A nanobody against the delta subunit of ATP synthase

The nanobody covers a helical surface on ATP synthase subunit delta from Lactobacillales, where nonpolar and aromatic side chains lie among charged ones. All structures and outcomes described here are model predictions, and none has been checked by experiment.

Target sequence, possibly a single domain of the protein: MALDKATIAKRYAVALFELTHDQGTDADTLAELTAIRDILVQNPEFTKALLSLRIDEAAKRNMLATLSEGTSQVVANLIQMTYDYRRIQNLPAIITKYEELVNKAAGVVNAEVQTAVPLSDEQVSRLKEQLVQRYQANEVRLTQIVDEDLLGGVIVKANDQILDGSLATKLAAIRQSIIR

Starting nanobody: QVQLVESGGGLVQAGGSLRLSCAASGRTLDFRNMGWFRQAPGKEREFVAAISGIEDFTYYADSVKGRFTISRDNAKNTVYLQMNSLKPEDTAVYYCAAANALRPKLRTPEEYDYWGQGTQVTVSS

Structure prediction before any mutation:
């Protein structure tokens, strides 16, 4: 049975995290991998070329060497292994899962908040405080997305789960049940 | 911390079979490179078989290929070595070893982080 994308990403990320956490190099490794993920995401033709049968192996080796230039040995090994096992297309997902493991171990929660209008600085601070207490986190990093098509309320997503926010979501749900 | 304990060794007649088990306690063996090595008296430790951590690729020394099979059962946190058609030359202490899946050289003892105490296999003529 073929492994799905999420299972593959988890297996590579867990193995990587075990190495870097034991070595105390989580933060440095994540910084390297974040740069690599950005390159791959912004240049999808690079990954397509590595998977192409029309490009010879010498050219692909040069492409991998360029991608790995200046990286730690652990990162270079990961890049080569995913290429050799034909998993290079999964590398961005592997890095994202690795980031989640590093952040979890450091007590960092990344949250996305979507609103119809920008939140004030005080509203942002209060939301961060609520999320810190809810997740027992050391730090919350908040990304704000303004979506003018929202009819009210707040959508909060943390750790790839949509968080049912407290007051705003309850008010939106109550209004919907009354109208129906 | 991983602790590895081998079992299943013993005395067997040439042509016979044994199944070695390597059970882990502490951290799981999930997605780890696992290897079997052996050491006969007066000889250096040599590679026998390995299974890669993420993709479950198997590797065998030429001397055991076709006779030995490595497998893993992650639910039981155990790795096995099925040894068939045993020869007196297979007599050795057999060691189980574990390494991170990103270690590239599965045949190389220095790439393994954790080792069991060994189990004796003796094959009589």
């Amino acid at each position: 049975m073929a492994l799905d994308k999420a299972t593959i990403a988890k297996r590579y990320a867990v193995a990587l995290f075990e190495l870097t956490h034991d070595q105390g190099t989580d933060a440095d490794t994540l910084a390297e991998l974040t740069a690599i993920r950005d390159i791959l995401v912004q240049n999808p033709e690079f990954t397509k070329a590595l998977l192409s049968l029309r490009i010879d192996e010498a050219a692909k080796r040069n492409m991998l060497a360029t991608l790995s230039e200046g990286t730690s040995q652990v990162v270079a090994n990961l890049i080569q292994m995913t290429y050799d096992y034909r998993r290079i297309q999964n590398l961005p997902a592997i890095i994202t899962k690795y980031e989640e493991l590093v952040n979890k171990a450091a007590g960092v929660v990344n949250a996305e908040v979507q609103t119809a209008v920008p939140l004030s600085d005080e509203q942002v601070s209060r939301l961060k405080e609520q999320l810190v207490q809810r997740y027992q986190a050391n730090e919350v990093r908040l990304t704000q997305i303004v979506d003018e098509d929202l009819l009210g309320g707040v959508i909060v997503k943390a750790n790839d789960q949509i968080l049912d926010g407290s007051l705003a979501t309850k008010l939106a749900a109550i209004r919907q049940s009354i109208i129906r | 911390q991983v602790q590895l304990v081998e079992s299943g060794g013993g005395l067997v007649q040439a042509g016979g079979s044994l199944r070695l088990s390597c059970a882990a306690s502490g951290r799981t063996l999930d997605f780890r490179n696992m290897g079997w090595f052996r050491q006969a008296p007066g000889k250096e430790r040599e590679f026998v078989a390995a299974i890669s951590g993420i993709e479950d690729f198997t590797y065998y020394a030429d001397s055991v290929k076709g006779r030995f099979t490595i497998s893993r059962d992650n639910a039981k946190n155990t790795v096995y070595l099925q040894m068939n058609s045993l020869k007196p030359e297979d007599t050795a202490v057999y060691y189980c070893a574990a390494a991170n899946a990103l270690r590239p050289k599965l045949r190389t003892p220095e790439e393994y982080d954790y080792w069991g105490q060994g189990t004796q296999v003796t094959v009589s003529s």

Residues are numbered sequentially along each chain, not by an antibody scheme. Every mutation is in the nanobody, and each mutant is made from and compared with the best design so far.

1. N33P/E55F alters N33 in CDR1, which has no steady contact, and E55 in CDR2, which lies against target Y85 and forms a salt bridge with target R87. The mutant is predicted to bind far worse. It has no reliable pose, and either the lost charge or the backbone constraint of proline could be responsible.

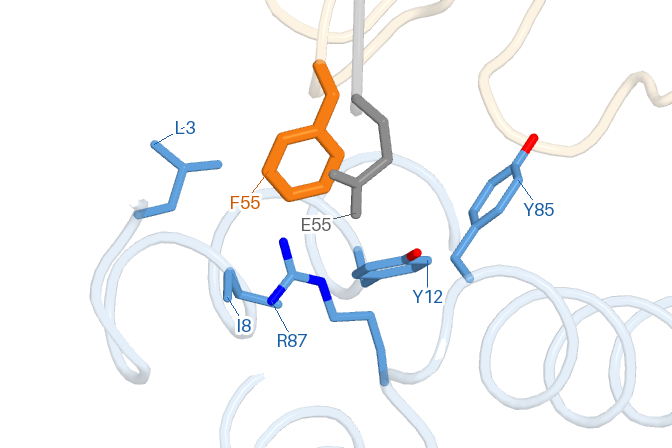
E55F laid onto the earlier design's pose near target Y12, Y85 and R87, with the old side chain gray, the new one orange and target residues blue. These views use one predicted model apiece and draw its polar contacts as dashes; the text goes by what most predictions agree on, which may be fewer bonds.

2. E55Y/A101Y replaces the same glutamate along with A101 in CDR3, which only grazes target A15 and M81. Predicted binding is again far worse, with no dependable pose. Tyrosine cannot supply the negative charge at 55 and may be too large at 101.

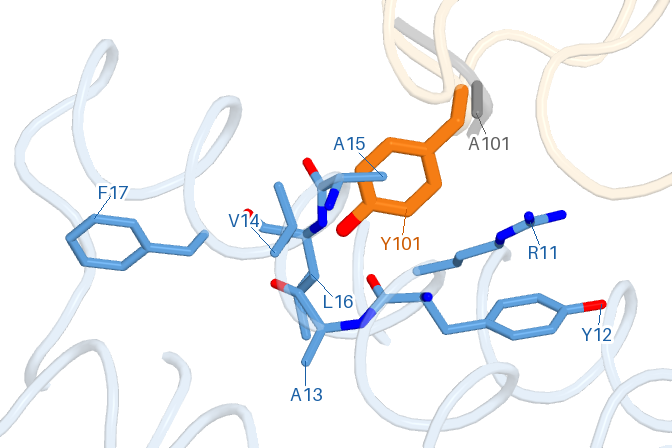
A101Y laid onto the earlier design's pose, beside target R11 through F17.

3. F31Y/F57A changes F31 in CDR1, which rests on target R11, and F57 in CDR2, which rests on target Y85. This mutant is predicted to bind better and becomes the best design so far. Y31 reaches target V14 as well as R11, while A57 still touches target Y85. The nanobody's E55 and Y59 gain hydrogen bonds to target Y12 and Y85, respectively. The smaller residue at 57 may let CDR2 settle closer, though neither mutation is tested alone.

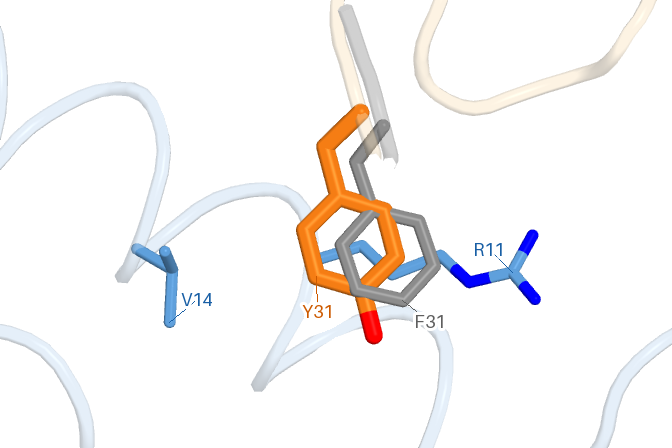
F31Y with target R11 and V14.

4. I54L/Y59A acts on CDR2, where I54 lies against target R11 and Y12, with a backbone hydrogen bond to R11, and Y59 hydrogen-bonds to target Y85. Predicted binding is about the same, and the mutations are not kept. L54 reproduces the isoleucine's contacts, A59 makes no steady contact, and the nanobody's L102 loses touch with target Y12. The hydrogen bond from Y59 therefore seems dispensable.

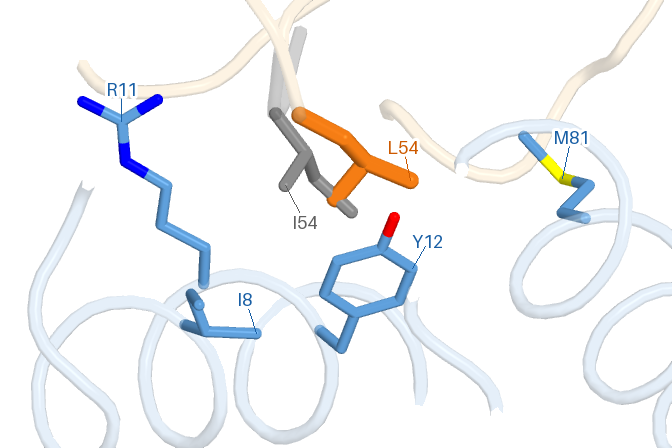
I54L with target I8, R11, Y12 and M81.

5. E55S shortens the glutamate that now hydrogen-bonds to target Y12, lies against target Y85 and R87, and pairs with the charge of R87. On its own, this mutation is predicted to make binding far worse. Serine only brushes the target, and the nanobody's Y59 loses its hydrogen bond. A new salt bridge from the nanobody's D56 to target R11 apparently cannot replace what the glutamate provides.

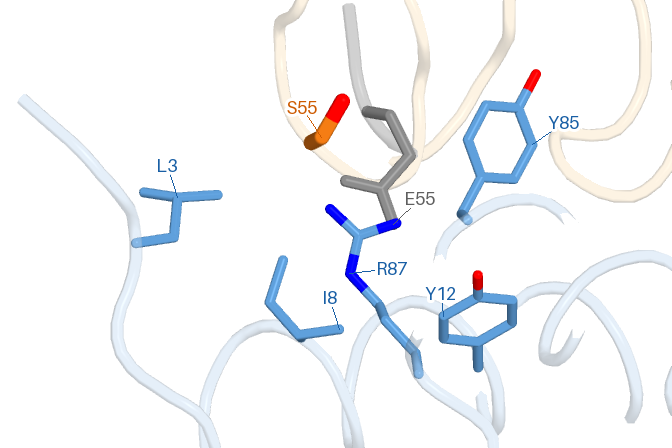
E55S with target Y12, Y85 and R87.

6. Y31F/P104L removes the hydroxyl from Y31, which touches target R11 and V14, and replaces P104 in CDR3, which touches target N77. Predicted binding hardly changes, so neither is adopted. L104 spreads across target N77, Q80 and M81. The nanobody's L102 trades target Y12 for L78 and a backbone hydrogen bond to target N77, while F31 loses target V14. Gains and losses may cancel.

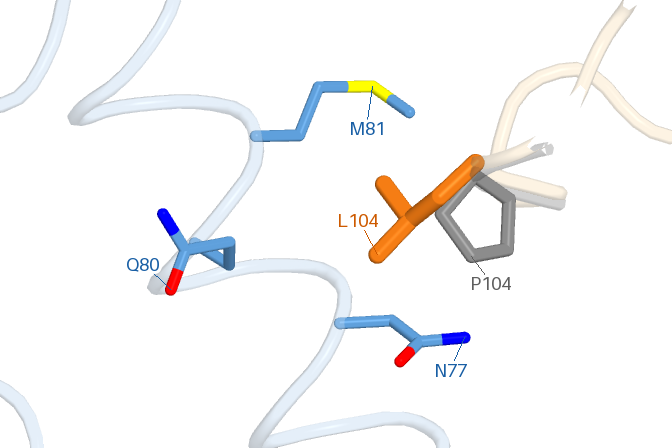
P104L with target N77, Q80 and M81.

7. E55F, now alone, puts an aromatic ring in place of the glutamate that engages target Y12, Y85 and R87. The mutant is expected to bind far worse. Phenylalanine touches the same residues but offers neither the hydrogen bond nor the salt bridge. As with serine, the nanobody's D56 pairs with target R11 and Y59 loses its bond. Filling this site is evidently not enough without the carboxylate.

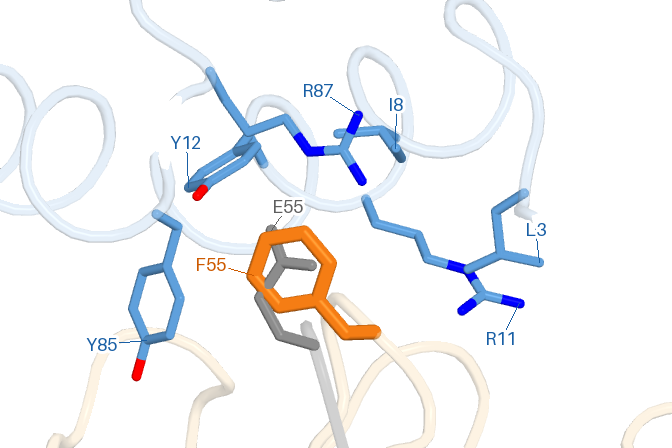
E55F with target R11, Y12, Y85 and R87.

8. Y31D/N100H replaces the ring on target R11 and V14, together with N100 in CDR3, which touches target A15 and L19 and hydrogen-bonds to the A15 backbone. The prediction is for essentially unchanged binding, and the best design so far stands. H100 preserves the asparagine's contacts, but D31 has no steady partner and the nanobody's L102 loses target Y12. The contacts do not explain why these losses cost so little.

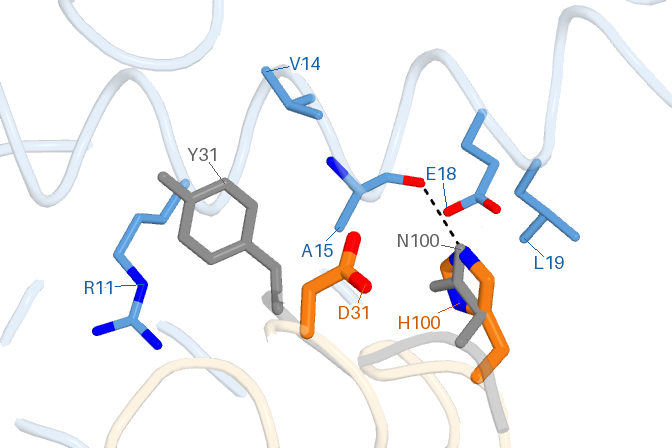
N100H and Y31D with target R11, V14, A15, E18 and L19.

9. D30E/L102F lengthens D30 in CDR1, which has no steady contact, and enlarges L102 in CDR3, which sits on target Y12, A15 and L16. The pair is predicted to bind better and is carried forward. E30 merely grazes target E18, whereas F102 lies against target A15, L16, L78 and M81 and makes a backbone hydrogen bond to target N77. The nanobody's Y31 and I54 now reach target A15 and its D56 pairs with target R11, although N100 loses its hydrogen bond. A better-filled hydrophobic patch is plausible, but the ring's contribution is not isolated.

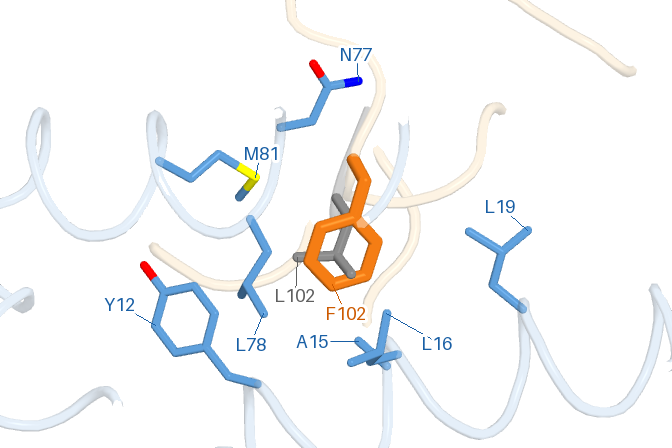
L102F with target Y12, A15, L16, N77, L78 and M81.

10. Y31F/I54F changes Y31, on target R11, V14 and A15, and I54, on target R11, Y12 and A15. Far worse binding is predicted, and no reliable pose emerges. Because Y31F is tolerated in mutant 6, the likelier cause is the ring at 54, which may crowd the backbone hydrogen bond to target R11.

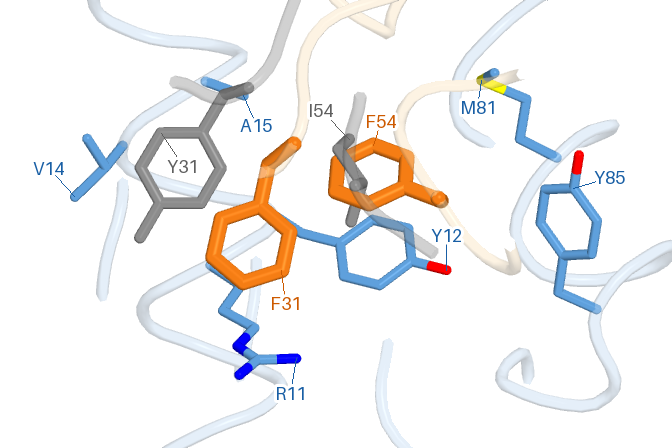
I54F and Y31F with target R11, Y12, V14 and A15.

11. I54Y/N100S replaces the same isoleucine and shortens N100, which now touches target L19. This mutant too is predicted to bind far worse and lacks a credible pose. An effect of the serine cannot be excluded, but the result again suggests that position 54 has room for leucine or isoleucine and not for a ring.

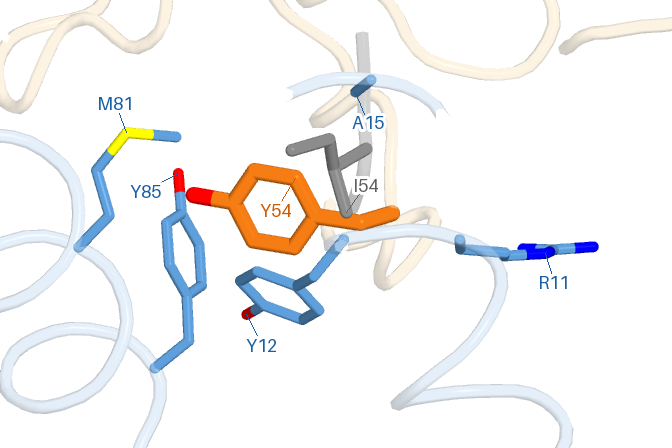
I54Y with target R11, Y12, A15, M81 and Y85.

12. E55I/N100H alters the glutamate held among target Y12, Y85 and R87, and the asparagine on target L19. Binding is computed to be far worse. H100 still touches target L19, but I55 retains only target Y85, and the salt bridge from the nanobody's D56 disappears. Since histidine at 100 is tolerated in mutant 8, losing the acid at 55 is the probable cause.

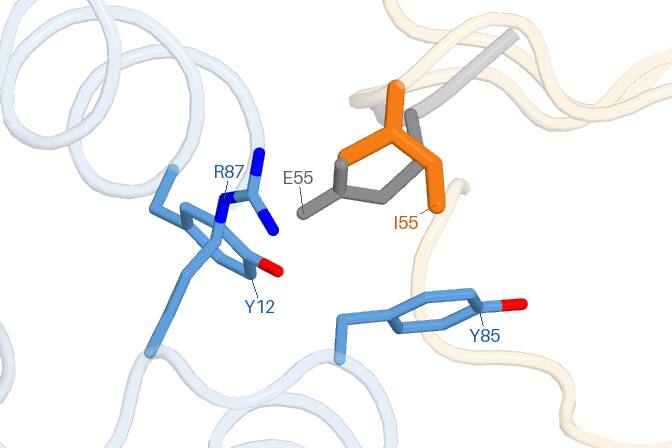
E55I with target Y12, Y85 and R87.

13. E55D/F102L shortens the acid paired with target R87 and removes the ring from target A15, L16, L78 and M81. The mutant is predicted to bind about as well, and is not taken forward. D55 keeps the salt bridge but loses target Y12 and Y85, which suggests that charge matters more than reach. L102 covers target Y12, A15, L16, L19 and M81. New hydrogen bonds from the nanobody's N100 to target A15 and E18 may offset contacts lost by its Y31, I54 and Y59.

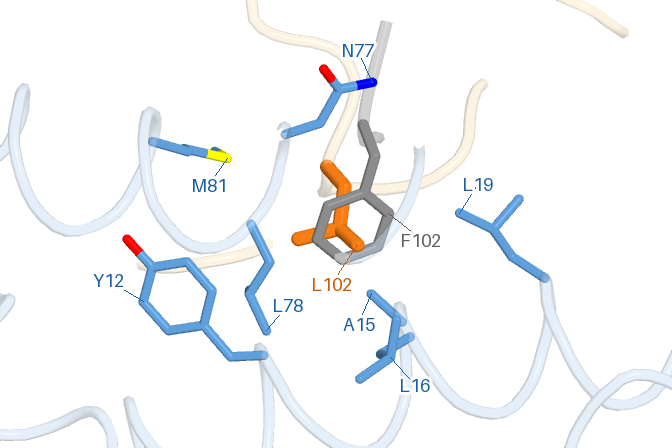
F102L with target Y12, A15, L16, L19, L78 and M81.

14. S52T/E55R changes S52 in CDR2, which only brushes target Y85, and reverses the charge facing target R87. Predicted binding becomes far worse, with no trustworthy pose. Repulsion between the arginines is a likely reason, although the threonine is not examined separately.

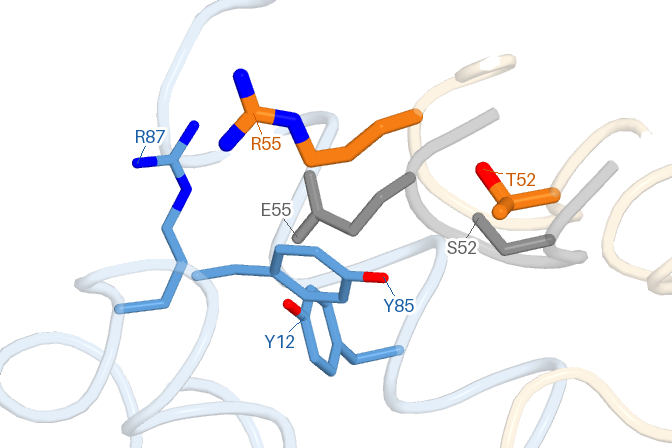
E55R and S52T with target Y12, Y85 and R87.

15. S52M/F102H enlarges the serine near target Y85 and replaces the phenylalanine on target A15, L16, L78 and M81. The result is a mutant expected to bind far worse. M52 lies against target Y85, while H102 hydrogen-bonds to the backbone of target Y12 and L16 but gives up L78 and M81. The nanobody's N100 regains its bond to target A15, which Y31 and I54 no longer reach. A polar ring probably suits this hydrophobic patch poorly, though methionine may also displace CDR2.

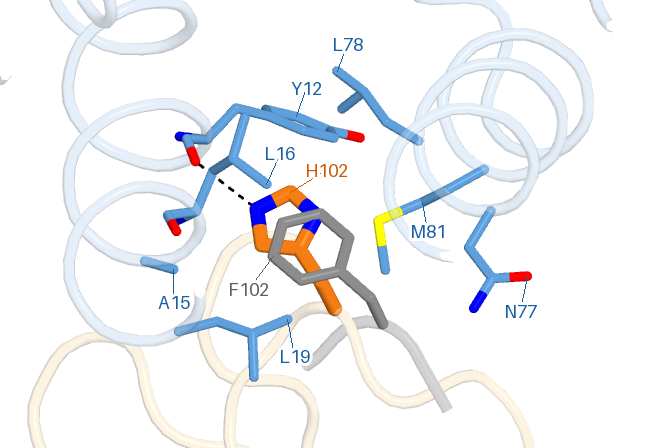
F102H with target Y12, A15, L16, L78 and M81.

16. Y31N/G53D replaces the tyrosine on target R11, V14 and A15, and G53 in CDR2, which lightly touches target R11. This pair is predicted to bind worse. N31 touches target A15 and hydrogen-bonds to target E18, while D53 only skims target R11 and A15 and forms no salt bridge. As position 31 tolerates losing its ring in mutant 8, the loop may depend on the flexibility of glycine at 53.

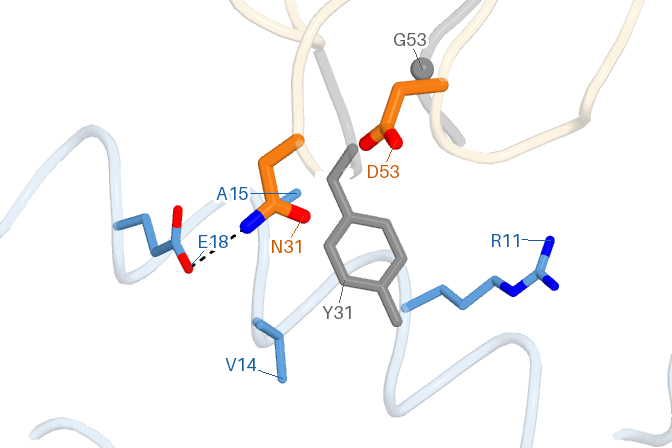
Y31N and G53D with target R11, V14, A15 and E18.

17. P104L, by itself, replaces a proline that now scarcely touches target N77. The mutant is predicted to bind better, and the mutation is kept. Leucine lies across target N77, Q80 and M81, probably extending the nonpolar contact made by the nanobody's F102. Its lack of benefit in mutant 6 may reflect the accompanying Y31F or the leucine then at 102.

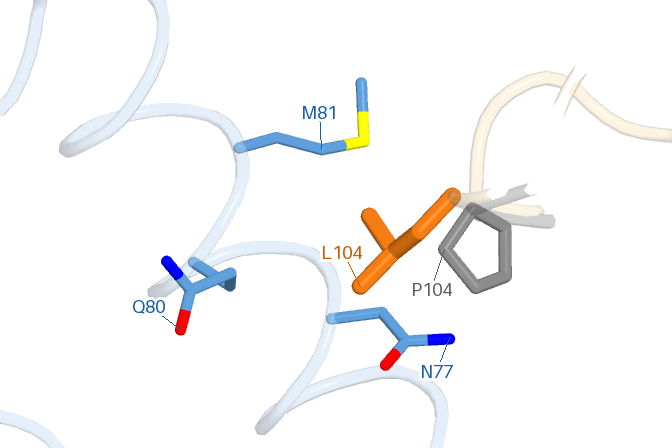
P104L with target N77, Q80 and M81.

The best design overall is mutant 17, which carries D30E/F31Y/F57A/L102F/P104L. It has a confidently modelled interface and is predicted to bind far better than the starting nanobody.

Final nanobody: QVQLVESGGGLVQAGGSLRLSCAASGRTLEYRNMGWFRQAPGKEREFVAAISGIEDATYYADSVKGRFTISRDNAKNTVYLQMNSLKPEDTAVYYCAAANAFRLKLRTPEEYDYWGQGTQVTVSS

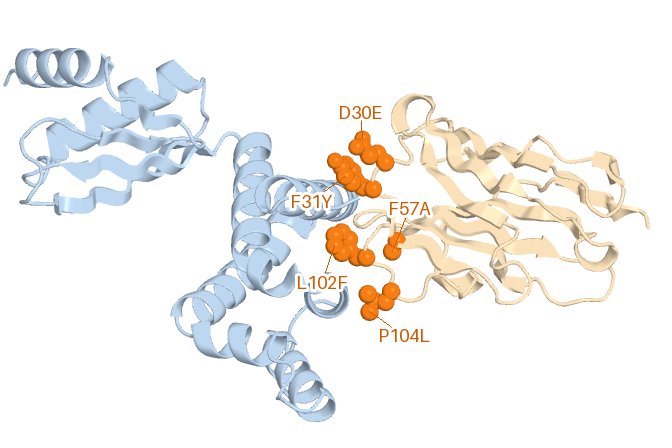
The whole final complex, with the target pale blue, the nanobody pale orange and the side chains that differ from the start as orange spheres.

Above all, the predictions favor an acid at nanobody position 55, facing target R87: glutamate or aspartate serves, whereas every mutant with a neutral or positive residue there is predicted to bind far worse. They also favor isoleucine or leucine at 54 against target R11 and Y12, phenylalanine or leucine at 102 on the patch around target A15, L16 and M81, and leucine at 104 across target N77, Q80 and M81. Positions 31, 57, 59 and 100 appear more permissive. The nanobody's R27, R32 and D56 form salt bridges with target D22, E18 and R11, respectively, but are never varied. On the less direct evidence of paired mutations, the predictions advise against an aromatic ring at 54, histidine at 102 and aspartate at 53.